Q: Which part of the surface does this nanobody cover on its target, the RNA 2',3'-cyclic phosphodiesterase from a Gemmatimonadaceae bacterium? Here are the starting sequences, numbered sequentially along each chain.
Target: MRLFLALDLDDDVRAAVDHAREPLRALEPSLAWVPSERLHLTLRFFGDVEPPVADALVVAVGDVARQHRPFGMVIEGLGAFPNFRRARVVWCGVEHDPRLELLHHDVELAGERCGMEVEGRPFRPHVTVGRVRAPIEEARGRALRRAARGVKLHQTQAVARITLYESTLAPDGARYRRVHAASLGGD
Starting nanobody: DVQLQESGGGSVQAGGSLTLSCTASGLVEYIGRMGWYRQAPGKERELIATINRRGKTYYKDSVQGRFIITRDNTGDNTKSTVTLQMNRLKPEDTAVYYCNTEWGLDGEQTWGQGTRVTVSS

The predicted pose of the binder on its target:
Amino acid sequence: MRLFLALDLDDDVRAAVDHAREPLRALEPSLAWVPSERLHLTLRFFGDVEPPVADALVVAVGDVARQHRPFGMVIEGLGAFPNFRRARVVWCGVEHDPRLELLHHDVELAGERCGMEVEGRPFRPHVTVGRVRAPIEEARGRALRRAARGVKLHQTQAVARITLYESTLAPDGARYRRVHAASLGGD
Amino acid sequence: DVQLQESGGGSVQAGGSLTLSCTASGLVEYIGRMGWYRQAPGKERELIATINRRGKTYYKDSVQGRFIITRDNTGDNTKSTVTLQMNRLKPEDTAVYYCNTEWGLDGEQTWGQGTRVTVSS
Repeated sequence: MRLFLALDLDDDVRAAVDHAREPLRALEPSLAWVPSERLHLTLRFFGDVEPPVADALVVAVGDVARQHRPFGMVIEGLGAFPNFRRARVVWCGVEHDPRLELLHHDVELAGERCGMEVEGRPFRPHVTVGRVRAPIEEARGRALRRAARGVKLHQTQAVARITLYESTLAPDGARYRRVHAASLGGD
Repeated sequence: DVQLQESGGGSVQAGGSLTLSCTASGLVEYIGRMGWYRQAPGKERELIATINRRGKTYYKDSVQGRFIITRDNTGDNTKSTVTLQMNRLKPEDTAVYYCNTEWGLDGEQTWGQGTRVTVSS
């Protein structure tokens, strides 16, 4: 099973993200723009795991959720990875939040206890909104950057539930199946 | 972008050894774990070994103790190379072996073209 742990977006936040990315979609309509219903924030990508590990992760996700209280995080602005000059991903950013960093840290520890290796890349919370399939000409990349800097996106997303997803590849992109969801601070 | 270049493979008799190599280039500082999958005729592709940036490894039970994955973490930030040493090979190890890396913000996958390994009885 190919698994990742994510925060879902509330409908109003999802709509604000859709509105915010529209100037960029107008400039580059052929990019692989993430369908609105698939917008999310990834806490941890586990990758391919064997069934016993998947079962252990379900339990561990519940345990992590009980150790954290709900909070609000701020989704703000648009950017590109690694940058607009060599863009591979267009994303919405998240304001720095120690509570989100602690949640991610505990997810990393839980994965390690299930036999997963610790993620070696820095945690950079974001919502992926589009993927670049083919290189973008420099002038078009600059136009995307200008459009992104003009965007006024500032939305509070409730962090109250963490959801374990299975990802499968389909001809039209990834498909997500909810494996388990756990509420923060709850049983 | 991350690009993968695979090498190694071939044919060997049961009990023999082969070494596979995979070199990643491009956005190397954003590469997380690297590893190997294999696909035998008529079977699904399966994960067999991974190694993360810190050198921690995973092995599928069927290859544990026979296969050794290593990663060159030298300070050249332009390339990252993983090596799979396959020892005491069995006919059941016959497959196409695919290098894989997870990279970027979302753990995007990049795949090698595949390297055929044939183990004869």

A: It covers a patch with two characters. Target residues Arg2, Arg88, Arg121, Arg124 and Arg131 make much of it positive, with greasy Phe45 and Phe81 among them, while Asp48, Glu50, Glu117 and Glu119 add negative spots. The nanobody's third loop (CDR3) brings Glu102, Asp106 and Glu108 to the arginines and Leu105 to Phe81. Its Arg33 pairs with the target's Glu117. All of this is computed, not measured: the structures are models, and the binding outcomes are predictions from a model's score of the interface.

Q: The first trial joins Gly32Gln in CDR1 to Trp103Leu and Leu105Pro in CDR3. What happens?

A: The trio is predicted to bind worse, so the start remains the current lead. There, Gly32 only grazes the target's Glu119 and Arg121, Trp103 lies against Phe81 and Arg88, and Leu105 touches Phe81, Trp91, Arg124 and His126. The variant has no reliably modelled position, so the contacts cannot say which mutation hurts.

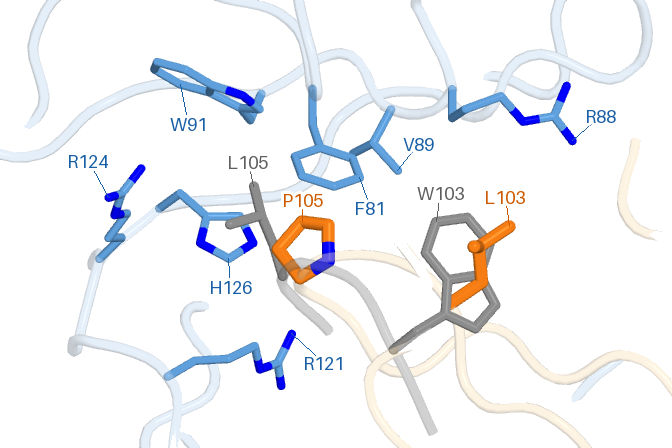
Leu105Pro and Trp103Leu near target residues Phe81, Arg88 and His126, with old side chains gray, new ones orange and target residues blue. In every panel, a dashed line is a polar contact in that particular model; the description keeps to bonds found in a majority of the models.

Q: Next is Gly104Ser alone, in the middle of CDR3. Does it help?

A: No, it underperforms the current lead in silico and is dropped. Gly104 offers a backbone hydrogen bond to the target's Arg121. Serine's small polar side chain may add too little to repay the change, but its placement is too uncertain to check.

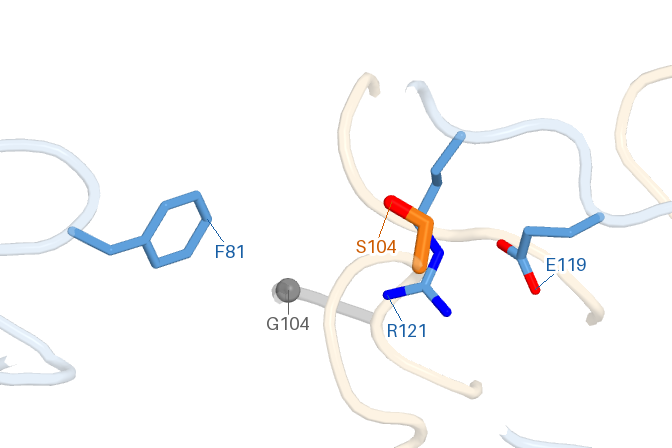
Gly104Ser, laid onto the earlier design's pose, near target residues Phe81, Glu119 and Arg121.

Q: Then Thr50Val + Arg53Tyr, both in CDR2, come with Leu105Thr in CDR3. How do they fare?

A: Together they are predicted to weaken binding, and the lead stands. Thr50 hardly meets the target's Glu117, Arg53 rests on Gly120, and Leu105 has its greasy contacts around Phe81. Threonine is more polar than leucine, which may suit Phe81 less, but no trustworthy pose supports that, and the three mutations are not separated.

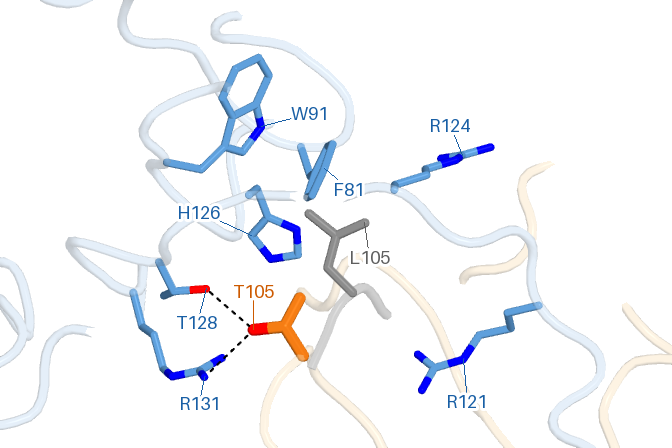
Leu105Thr near target residues Phe81, Trp91, Arg124 and His126.

Q: Position 104 comes up again, now as Gly104Tyr. What is the result?

A: It is predicted to bind more tightly and becomes the current lead. Tyr104 lies against the target's Glu119 and Arg121, where glycine had only its backbone bond. Nearby, Leu27 gains Arg88 and Glu29 a backbone hydrogen bond to Arg121, although Arg33 loses its salt bridge with Glu117. A large aromatic side chain probably pays here by covering Arg121.

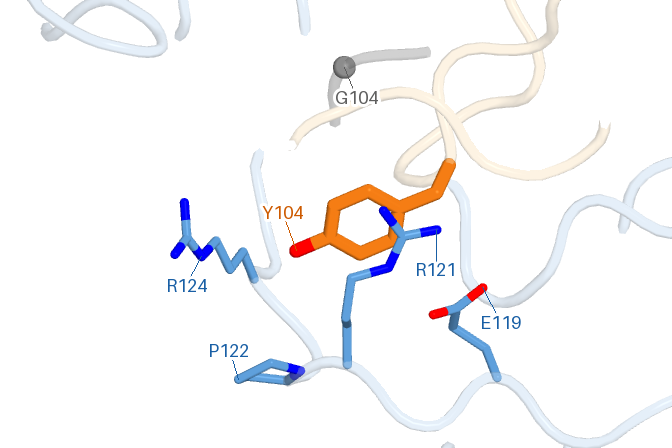
Gly104Tyr near target residues Glu119, Arg121, Pro122 and Arg124, with the old binder laid onto the new pose.

Q: With Tyr104 in place, Trp103Leu is tried by itself. Trp103 now lies on the target's Arg88 and Val89. What does leucine do?

A: It is computed to be highly unfavorable, so Trp103 stays. Leucine is still greasy but smaller, and it may cover less of that surface. The model settles on no clear position for it, so the size of the loss remains unexplained.

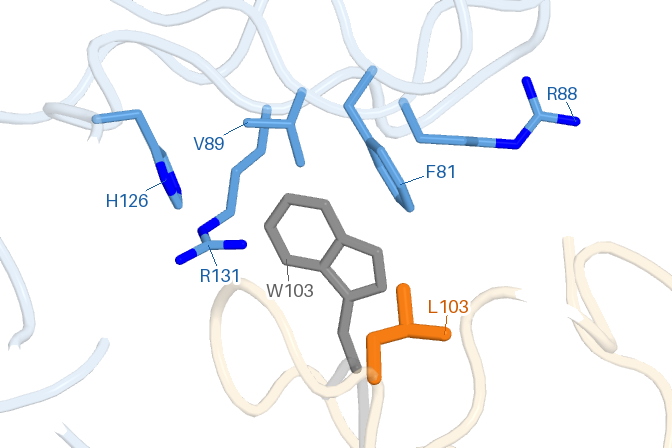
Trp103Leu near target residues Phe81, Arg88 and Val89.

Q: The next trial combines three CDR3 mutations, Glu102Lys + Leu105Asp + Gly107Met. What follows?

A: Predicted binding is much weaker, and the lead is unchanged. Glu102 forms a salt bridge with the target's Arg2 despite lying near Asp48, Leu105 touches Phe81 and Arg124, and Gly107 makes a backbone hydrogen bond to Arg2. Lysine would set positive charge against Arg2, a likely penalty, but the pose is unreliable and the blame cannot be divided.

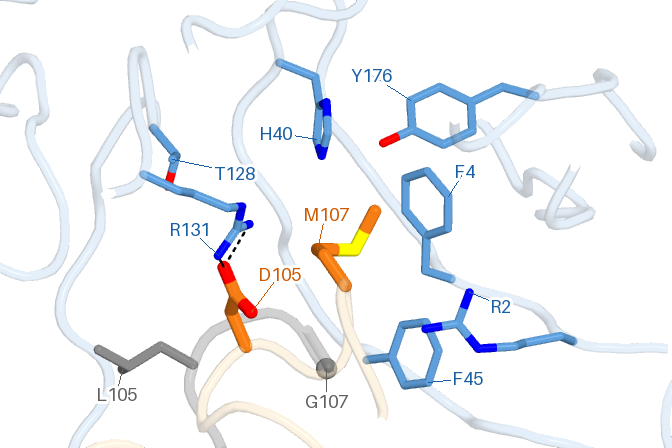
Leu105Asp and Gly107Met near target residues Arg2, Phe45, Thr128 and Arg131.

Q: In CDR2, Asn52 hydrogen-bonds to the target's Glu117. What does Asn52Ser do?

A: It outperforms the lead in silico and is carried forward. Ser52 keeps the hydrogen bond to Glu117 with a smaller side chain. Neighboring Arg54 gives up its salt bridge with Glu117 but still lies against it. These contacts do not really account for the gain.

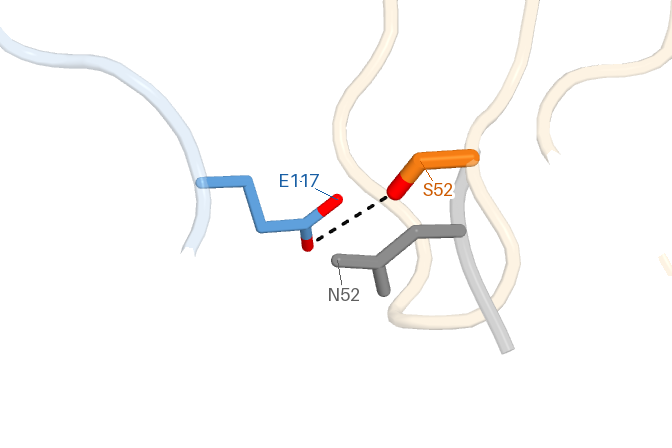
Asn52Ser beside target residue Glu117.

Q: Tyr104 is then tested as Tyr104Glu. How does a negative charge do there?

A: It is predicted to bind far worse, and tyrosine stays. Glu104 still touches the target's Arg121, but it loses the hydrogen bond to the backbone of Pro122 and sits near Glu119, whose like charge probably repels it. Contacts from Ile31, Arg54 and Leu105 disappear too.

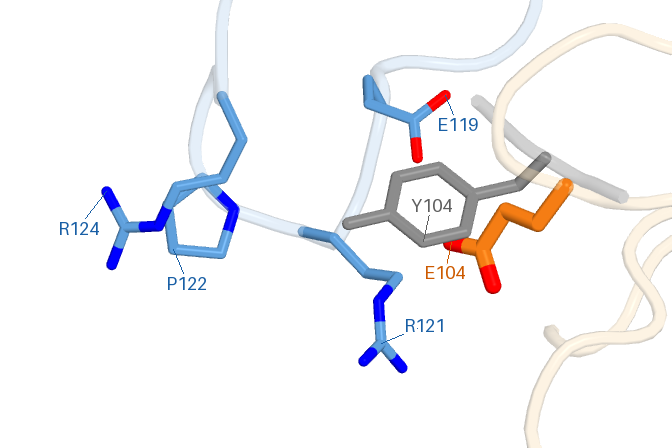
Tyr104Glu near target residues Glu119, Arg121, Pro122 and Arg124.

Q: Position 103 returns with Trp103Thr. Does threonine hold the site over Arg88 and Val89?

A: It does not: the variant is predicted to bind more weakly and is left behind. Thr103 keeps no lasting contact with the target, probably because it is too small and polar to replace the tryptophan. Thr110 also loses its hydrogen bond to Arg88, and Leu105 its contact with Arg124.

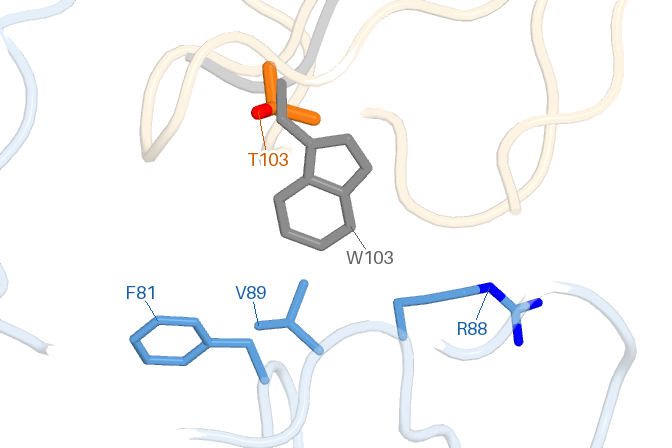
Trp103Thr near target residues Phe81, Arg88 and Val89.

Q: Now Gly32Gln + Leu105Pro reappear, this time with Gly107Tyr and with Trp103 left alone. What is the outcome?

A: The combination is predicted to strengthen binding and becomes the current lead. Gln32 hydrogen-bonds to the target's Glu119 and Arg121. Pro105 stays on Phe81 and trades Arg124 for His126. Tyr107 keeps the backbone bond to Arg2 while adding Phe45 and a hydrogen bond to Glu119. An aromatic ring beside Phe45 is a plausible benefit, though the three mutations share the credit.

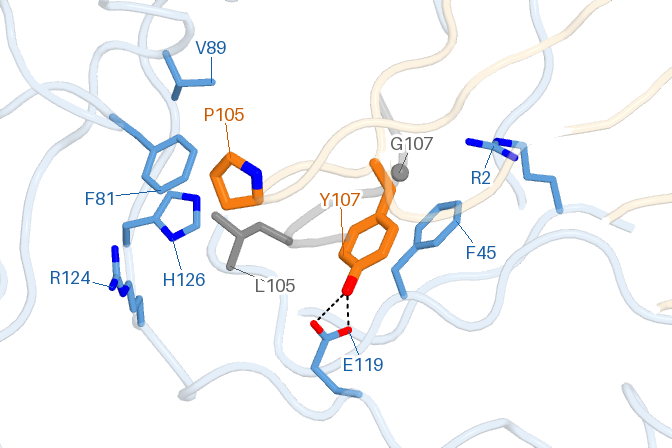
Leu105Pro and Gly107Tyr near target residues Phe45, Phe81, Glu119 and His126.

Q: Three CDR3 positions change again, as Tyr104Arg + Pro105Leu + Tyr107Val. What does the model say?

A: Binding is predicted to be much weaker, so all three are rejected. Arg104 gains a salt bridge with the target's Glu119 but crowds Arg121, and that like charge may cost more than the bridge earns. Leu105 keeps Phe81 and His126 and regains Arg124. Val107 still reaches Phe45 but loses its bond to Glu119. The whole pose shifts, which blurs any single cause.

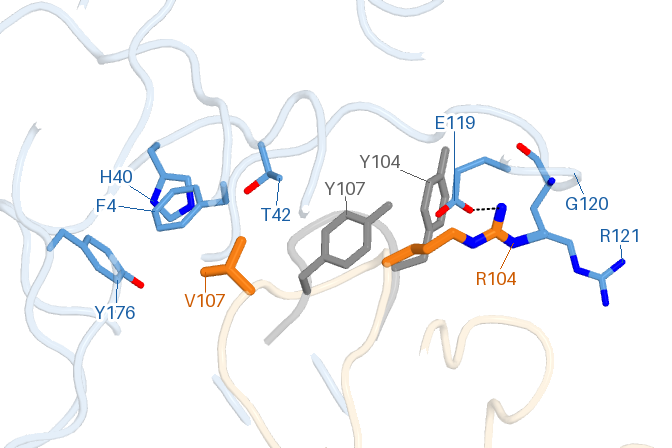
Tyr104Arg and Tyr107Val near target residues Phe4, Thr42, Glu119 and Arg121, with the old binder laid onto the new pose.

Q: The next set is Arg54Val + Lys56Arg in CDR2 with Tyr107Gln in CDR3. Is it an improvement?

A: No, it is predicted to bind worse, and the lead stays. Val54 loses touch with the target's Glu117. Arg56 keeps Glu117 but not the hydrogen bond to the backbone of Gly115. Gln107 keeps Arg2 and Phe45 but drops Glu119, and its lack of an aromatic ring may matter. Arg33 regains its salt bridge with Glu117, which is evidently not enough.

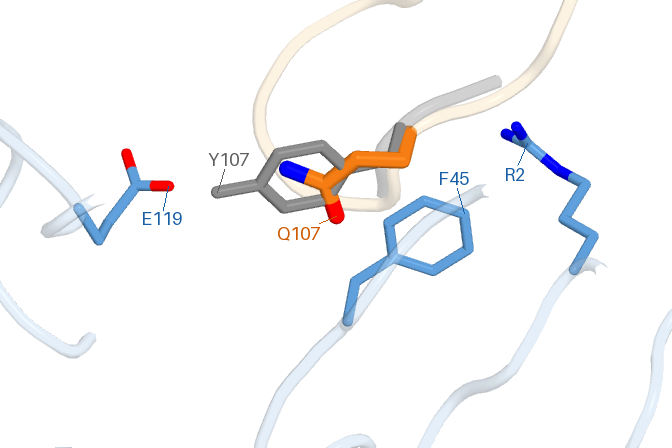
Tyr107Gln near target residues Arg2, Phe45 and Glu119.

Q: Arg54, which rests on the target's Glu117, is next changed alone, as Arg54Leu. What changes?

A: Predicted binding is essentially level, so the lead keeps Arg54. Leu54 has no steady contact, but Arg53 gains a hydrogen bond to the backbone of Gly120, and Gln32 swaps its bond with Glu119's side chain for one to that residue's backbone. The gain at Arg53 may offset the loss.

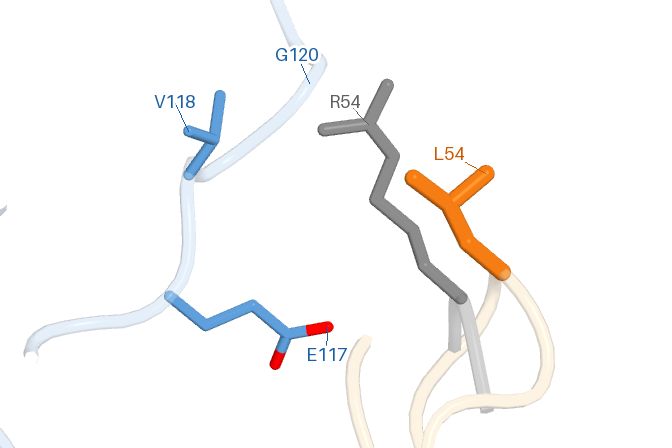
Arg54Leu near target residues Glu117, Val118 and Gly120.

Q: Then comes Tyr58Gln in CDR2 with Glu102Gln + Pro105Tyr in CDR3. How does this trio do?

A: It is computed to be strongly unfavorable and is discarded. Gln58 loses the hydrogen bond to the target's Glu50. Gln102 still hydrogen-bonds to Arg2 but, being neutral, gives up the salt bridge, a likely cost. Tyr105 stays on Phe81 but exchanges His126 for Pro82. The shares of blame are unknown.

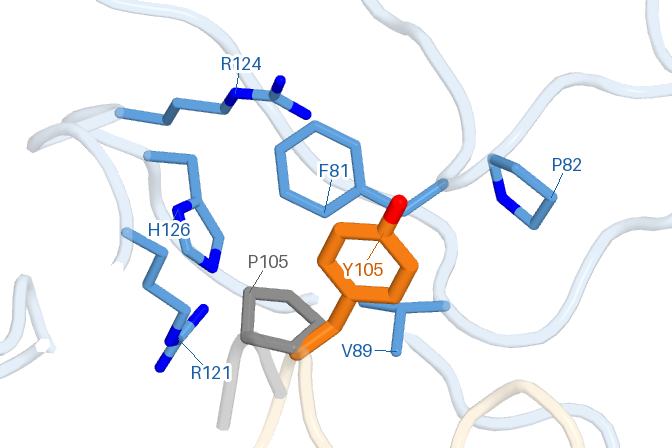
Pro105Tyr near target residues Phe81, Pro82, Arg124 and His126.

Q: Trp103Leu returns, now with Thr57Leu + Tyr58Lys in CDR2. What happens in this setting?

A: The trio is predicted to bind better and becomes the current lead. Leu103 keeps the contact with the target's Arg88. Lys58 replaces the bond to Glu50 with one to the backbone of Asp48, and its positive charge plausibly suits this acidic corner. Leu57, like Thr57, has no steady contact. Why leucine is tolerated at 103 here, but not earlier, is not clear from the contacts.

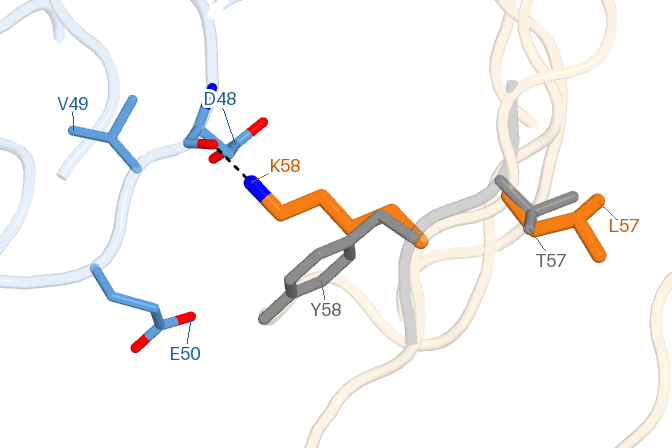
Tyr58Lys and Thr57Leu near target residues Asp48, Val49 and Glu50.

Q: Finally, Leu103Pro alters the residue on Arg88 once more. Does proline work?

A: No, predicted binding drops sharply, and Leu103 remains. Proline's smaller side chain may cover the target's Arg88 less well, but the model gives no dependable pose to confirm it.

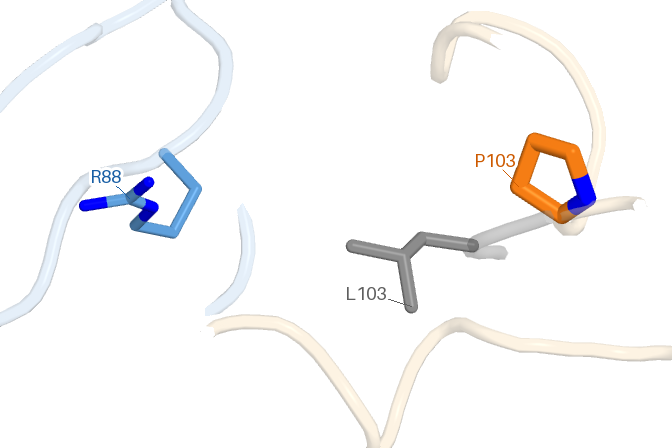
Leu103Pro beside target residue Arg88.

Q: Which design finishes as the overall best?

A: The lead from the Thr57Leu + Tyr58Lys + Trp103Leu trial, which also carries Gly32Gln, Asn52Ser, Gly104Tyr, Leu105Pro and Gly107Tyr. It is predicted to bind far more tightly than the start.
Final nanobody: DVQLQESGGGSVQAGGSLTLSCTASGLVEYIQRMGWYRQAPGKERELIATISRRGKLKYKDSVQGRFIITRDNTGDNTKSTVTLQMNRLKPEDTAVYYCNTELYPDYEQTWGQGTRVTVSS

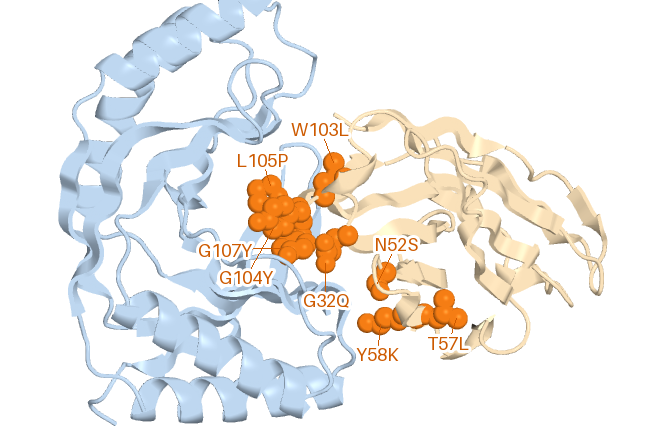
The whole final complex, target pale blue and nanobody pale orange, with the side chains that differ from the start as orange spheres.

Q: So what does this target want from a binder?

A: The predictions favor a CDR3 that mixes aromatic, greasy and acidic side chains. Position 104 has the clearest preference: tyrosine over Arg121, not glycine, serine or glutamate, with arginine also failing in a group. Position 103 needs a greasy side chain on Arg88. Threonine and proline fail there, while leucine versus tryptophan depends on the surroundings.

Other lessons are less certain because mutations came together. Compact, greasy proline at 105 looks suitable beside Phe81, and tyrosine at 107 beside Phe45 and Glu119. Glutamate at 102 appears worth keeping for Arg2, since both sets that replace it lose. Asp106 and Glu108 make salt bridges with Arg131, though neither is tested.

In CDR2, serine at 52 is favored against Glu117, and lysine at 58 looks suited to the acidic patch around Asp48. Position 54 seems tolerant, as leucine matches arginine. The main things to avoid are negative charge beside Glu119, positive charge crowding Arg2 or Arg121, and small or polar replacements over Arg88.